The target was a DNA binding domain-containing protein of the excisionase family, from Lachnospiraceae.

Target sequence: MEQIKDFEPDEIPIWNKFMLTKQKASAYSHIGLNKLEELLRNPTCTFVLYVGKKKLIKRTEFEKYILDNVEI

Starting nanobody, numbered sequentially along the chain: QVQLVESGGGSVQAGGSLRLSCAASGVTISNYIMGWFRQAPGKQREFVAAILGSDDETYYADSVKGRFTITRDNAKNTMYLQMDSLKPEDTAVYYCNAEGGDDDDYDEDYWGQGTQVTVSS

This is the structural model for those sequences.
């Protein structure tokens, strides 16, 4: 993952290293936001993490999911 | 008004220990990604540790893994960083951070004033 970040003032590398928002995960994986939301709501989802009422995506588990489940 | 106030910094010899605290007001820390960052003179601010989620999931920079432990006490609305086996390269100003917001515009970003940690050989 290279230089996609000039969004945050002083940037927070943790978002690119450990966690993703839905927006970043969608851009990264080419999975649409609606499909991601379906995946995150699934009780068996291995890559969702809740912070309060918000859902975040664990980068490593998501990448494993992509490798195991997304063809092509 | 949101405030994050660090304390517990100081000077210690290599191999020693310090415990930093970050007392928060104006936010409930269990609803945020809470983190510690540090900045040595002339260097970029770097990630140290984070704690988030209902199970207190933790993440560490490789340089501190096994030596530092991040915890939080939600009843006191306070986060901690236990620093053991300190090395001179741990010398820096340490900052408490809270990240939050909505899923689509995760742009709440609060920082403390910083606390100096100095580790001498």
């Amino acid at each position: 993952m290279e230089q996609i970040k000039d969004f945050e003032p002083d940037e927070i590398p943790i978002w690119n290293k450990f966690m993703l928002t839905k927006q970043k995960a969608s851009a990264y994986s080419h999975i649409g936001l609606n499909k991601l939301e379906e995946l995150l709501r699934n009780p068996t989802c291995t890559f969702v993490l809740y912070v309060g009422k918000k859902k975040l995506i664990k980068r490593t588990e998501f990448e494993k999911y992509i490798l195991d489940n997304v063809e092509i | 008004q949101v405030q994050l106030v660090e304390s517990g910094g100081g000077s210690v010899q290599a191999g020693g220990s310090l415990r930093l605290s970050c007392a928060a007001s104006g936010v409930t820390i269990s609803n945020y990604i809470m983190g510690w960052f540090r900045q040595a003179p002339g260097k970029q601010r770097e990630f140290v540790a984070a704690i988030l989620g209902s199970d207190d999931e933790t993440y560490y920079a490789d340089s501190v893994k096994g030596r530092f432990t991040i915890t939080r006490d939600n009843a006191k609305n306070t986060m901690y960083l236990q620093m053991d086996s300190l090395k001179p390269e741990d010398t820096a100003v340490y900052y408490c951070n809270a990240e939050g917001g909505d899923d689509d515009d995760y742009d709440e970003d609060y920082w403390g004033q910083g606390t100096q940690v100095t580790v001498s050989s």

All structures and outcomes below are model-based predictions, and none was tested experimentally.

Against the starting design, N31->W with I33->W likely lost on binding. In CDR1, N31 had grazed target V51 and G52, while I33 had rested on target W15 and L56. The variant could not be placed reliably. The indole rings may have been too bulky, but neither change was tested alone.

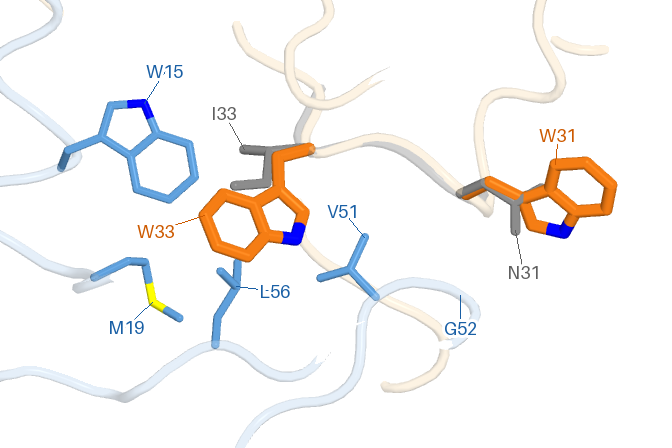
I33->W and N31->W laid onto the earlier pose near target W15, M19, V51, G52 and L56, with old side chains gray, new ones orange and target residues blue. These views use one predicted model apiece and draw its polar contacts as dashes; the description keeps to bonds found in a majority of the models.

For N31->D with I33->V, predicted binding deteriorated relative to the running best. Again no dependable pose emerged. Valine may have reached target W15 and L56 less well, or the new charge may have suited the surface around target V51 poorly.

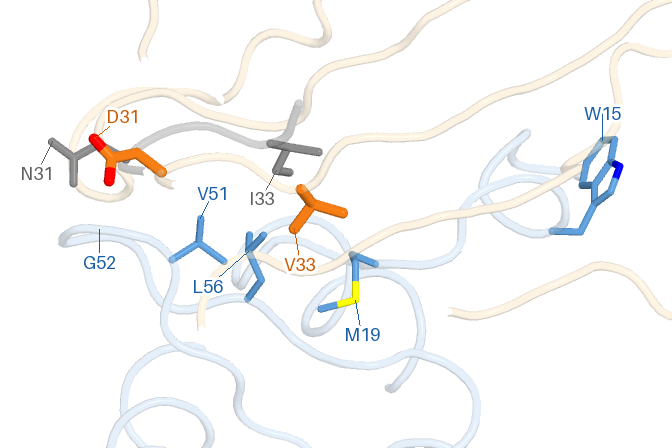
I33->V and N31->D near target W15, M19, V51, G52 and L56.

The S54->L mutant was expected to bind less avidly than the running best. This CDR2 serine had only brushed target Y50, and with leucine the binder's placement became uncertain. So marginal a contact did not explain the loss.

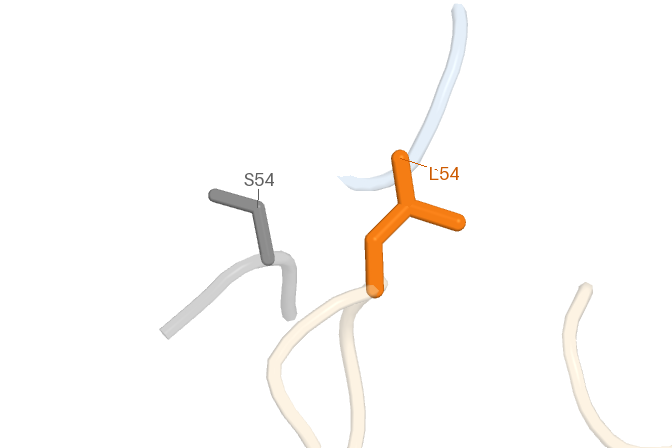
S54->L, with no target residue close enough to be drawn.

Against the running best, Y32->R likely lost on binding. The CDR1 tyrosine had lightly touched target V51, and the arginine variant had no reliable pose. A positive charge may have been unwelcome beside that hydrophobic residue.

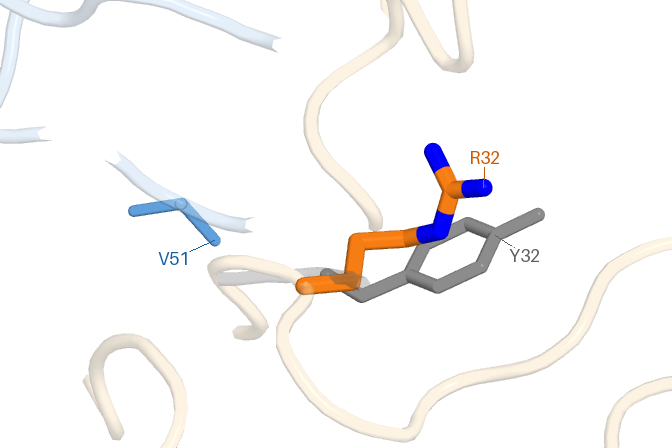
Y32->R beside target V51.

With Y59->F and E99->D, modelled binding deteriorated. Y59 in CDR2 had lain against target F18 and M19, and E99 in CDR3 against target W15. The step removed a hydroxyl and shortened an acidic side chain, but the pose was too uncertain to show which mattered.

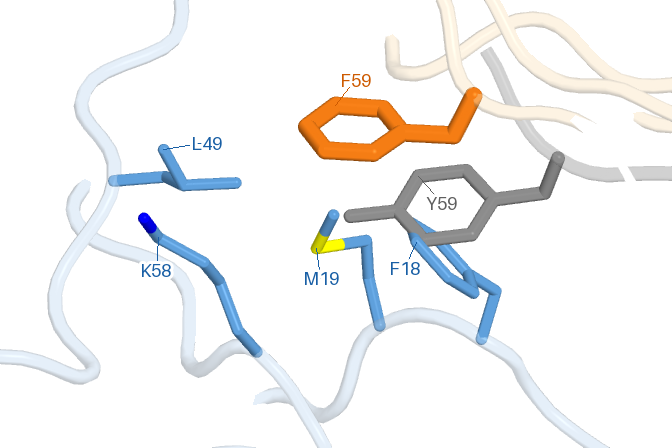
Y59->F near target F18, M19, L49 and K58.

The mutant with E99->T and D109->N, both in CDR3, was expected to bind more avidly than the running best. T99 kept the packing against target W15 and added a hydrogen bond to it. D109 had made no stable contact, whereas N109 grazed target E11 and I12. The pose shifted, bringing binder F37 onto target I14 and binder A50 onto target W15, and binder D105 gained a backbone hydrogen bond to target K54. Removing negative charge near target W15 and E11 plausibly helped, although the two effects were not separated. Both changes were carried forward.

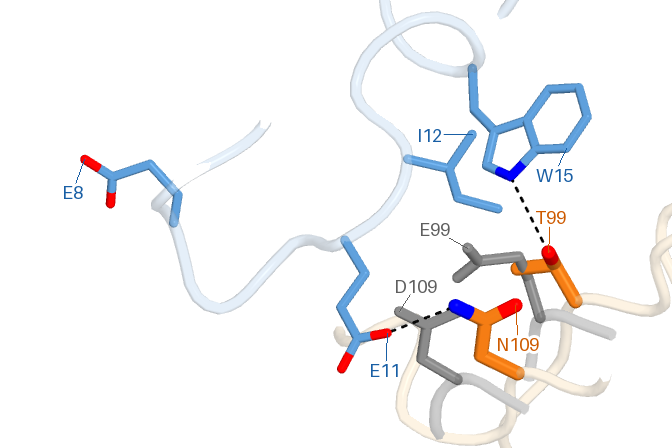
E99->T and D109->N near target E8, E11, I12 and W15.

Against the new running best, Y59->V likely lost on binding. Valine still touched target F18, but the pose moved. Binder N31 and S54 gained backbone hydrogen bonds to target G52 and Y50, and binder I33 reached target V51. However, binder L52 left target V51, binder E57 left target L49, and the bond from binder D105 to target K54 disappeared. The tyrosine may have helped to set the binder's orientation.

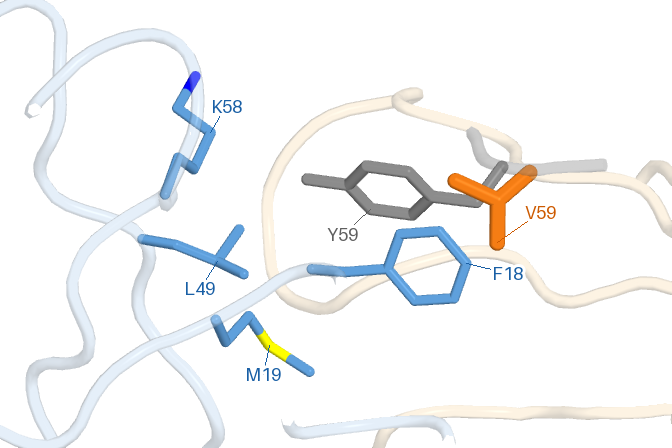
Y59->V near target F18, M19, L49 and K58.

For G101->L in CDR3, predicted binding improved, and the change was kept. Glycine had scarcely reached target K54, whereas leucine nestled against target V51, K54 and L56. Binder Y106 traded target K54 for T21, and binder D105 lost its backbone bond to target K54. Covering a hydrophobic patch, probably including the aliphatic stem of the lysine, appeared to outweigh those losses.

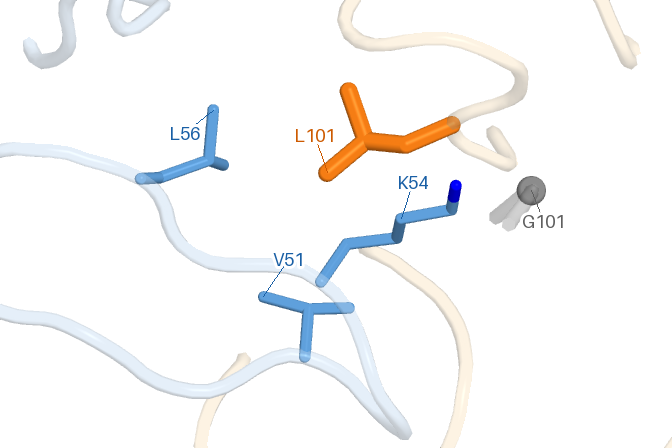
G101->L with target V51, K54 and L56.

The mutant with Y32->F and D104->L was expected to bind more avidly than the running best. F32 only skimmed target V51, as tyrosine had. In CDR3, D104 had just grazed target T21, but L104 hydrogen-bonded to it through the backbone, paired backbone to backbone with target K22 and Q23, and leaned on target L33. Binder D103 gained a backbone hydrogen bond and a salt bridge with target K22, and binder D105 a hydrogen bond to target T21. Leucine may have anchored the loop at the start of this target helix, though its effect was not isolated. Both changes were retained.

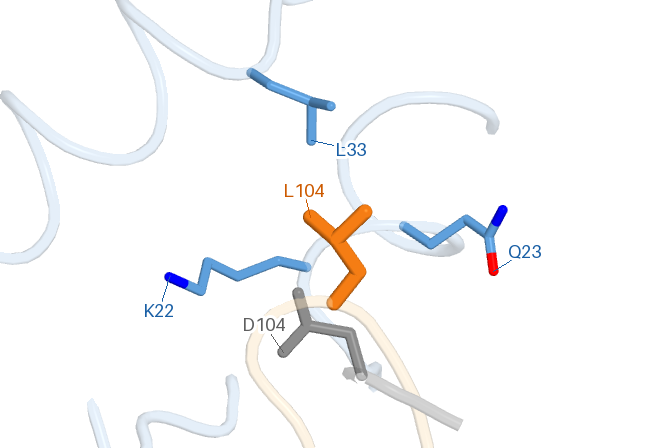
D104->L with target K22, Q23 and L33.

Against the running best, I33->V with D102->K likely lost heavily on binding. Binder I33 had spanned target W15, M19 and L56, but the shorter valine reached only W15. In CDR3, K102 touched target K54 as faintly as aspartate had, but now with a like charge. Lost packing and repulsion could both have contributed.

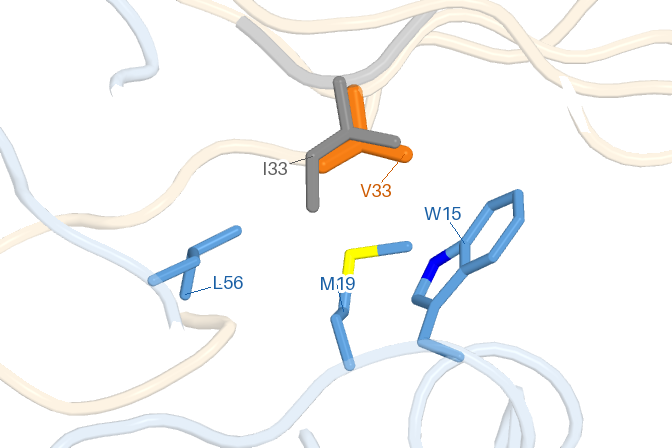
I33->V with target W15, M19 and L56.

With L104->F and Y106->W, predicted binding deteriorated sharply. W106 preserved the tyrosine's contacts with target W15, T21 and L56 and added a hydrogen bond to target N16. F104 kept the backbone bond to target T21 and lay against Q23, but lost target L33 and the backbone pairing with K22 and Q23. Binder D103 moved its backbone bonding from target K22 to T21 and Q23, while binder D105 let go of target T21. The larger rings apparently displaced the loop from a better fit.

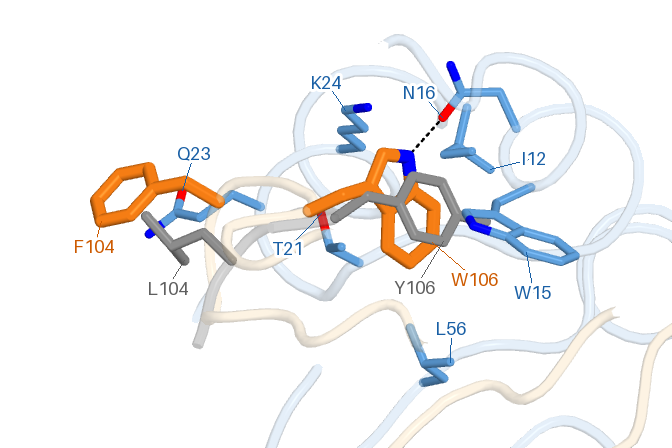
Y106->W and L104->F with target I12, W15, N16, T21, Q23, K24 and L56.

The mutant with L52->E and Y106->K was expected to bind far less avidly than the running best. E52 in CDR2 still met target M19 and L49 but lost V51, and K106 held none of the tyrosine's contacts. In the shifted pose, binder I33 left target L56, and binder L101 exchanged target V51 and K54 for M19. New salt bridges, from binder E57 to target K58 and from binder D102 to target K54, seemingly could not compensate for placing charges on a hydrophobic face.

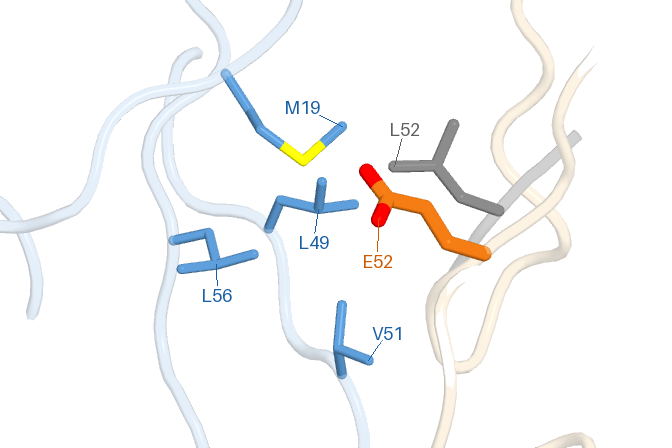
L52->E with target M19, L49, V51 and L56.

Against the running best, Y106->A likely lost by a wide margin on binding. Alanine gave up the contacts with target W15, T21 and L56. Binder I33 again lost target L56, and binder L101 lost target V51 and K54, although binder S54 gained a backbone bond to target Y50. This single change suggested that the aromatic ring both covered the target and supported its neighbours.

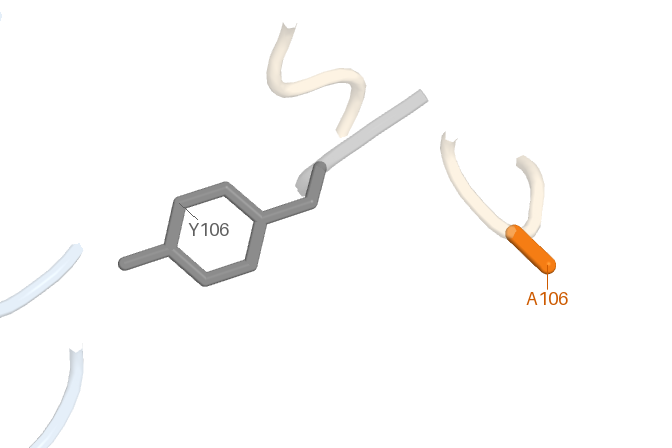
Y106->A, with the old binder laid onto the new pose and no target residue close enough to be drawn.

For N97->A in CDR3, predicted binding persisted essentially unchanged, and the change was not adopted. Faint contacts with target I12 and W15 vanished, and binder S54 gained a backbone bond to target Y50. The asparagine apparently contributed little.

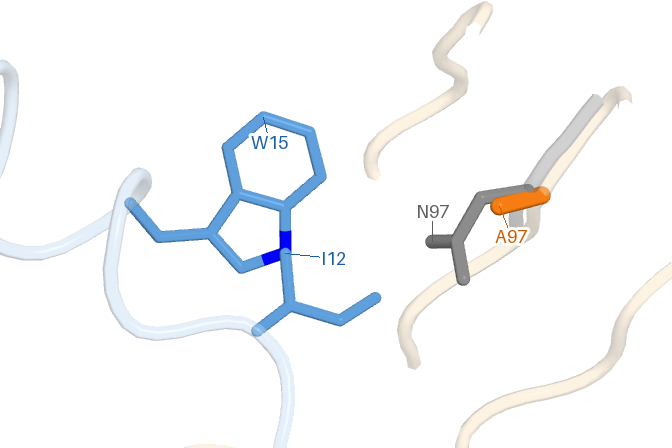
N97->A near target I12 and W15.

The mutant with S54->R and Y59->D was expected to bind much less avidly than the running best. Binder S54 had brushed target Y50 and binder Y59 had rested on target F18, but the variant could not be positioned with confidence. A carboxylate would be a poor partner for that phenyl ring, though the arginine may also have been responsible.

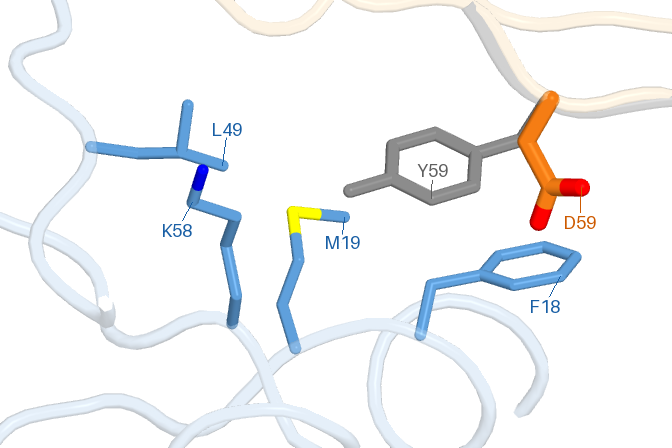
Y59->D laid onto the earlier pose near target F18, M19, L49 and K58.

Against the running best, T99->L with D103->Y likely lost heavily on binding. L99 touched target I12 and W15 but could not keep the hydrogen bond to W15. Y103 merely grazed target Q23, forfeiting the salt bridge and backbone bond with target K22. Binder W111 reached target F7, but binder I33 left target M19, binder E57 left target L49, and binder L104 lost its bond to target T21. Hydrophobic bulk seemed a poor substitute for these polar interactions.

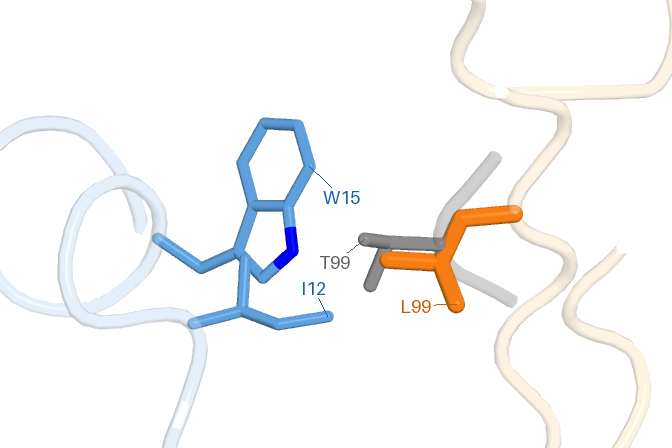
T99->L with target I12 and W15.

The best design overall carried Y32->F, E99->T, G101->L, D104->L and D109->N. It was predicted to bind far better than the start, with moderate confidence in the modelled interface.

Final sequence: QVQLVESGGGSVQAGGSLRLSCAASGVTISNFIMGWFRQAPGKQREFVAAILGSDDETYYADSVKGRFTITRDNAKNTMYLQMDSLKPEDTAVYYCNATGLDDLDYDENYWGQGTQVTVSS

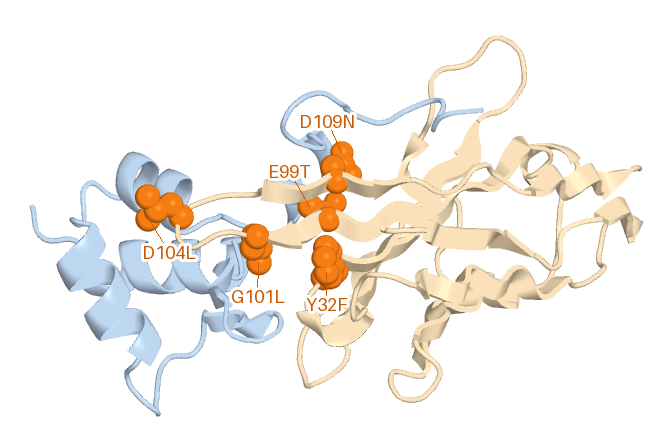
The final complex, with the target pale blue, the binder pale orange and side chains that differ from the start as orange spheres.

The predictions favored broad hydrophobic coverage of target W15, its neighbours I12, I14, F18 and M19, and the strand residues L49, V51 and L56. Binder I33, L52, L101 and framework F37 and F47 supplied much of it, together with tyrosines at binder positions 59 and 106. Single changes supported leucine at 101 and both tyrosines most directly. Paired changes pointed to a small hydrogen-bonding residue at binder position 99, a neutral one at 109, an acid at 103 facing target K22, and leucine at 104, reaching target L33 while its backbone bonded along target T21 to Q23. The predictions disfavored shrinking binder residues 59 or 106 and, less certainly, resizing 33, putting larger rings at 104 and 106 together, adding charge against the hydrophobic face, or placing lysine beside target K54.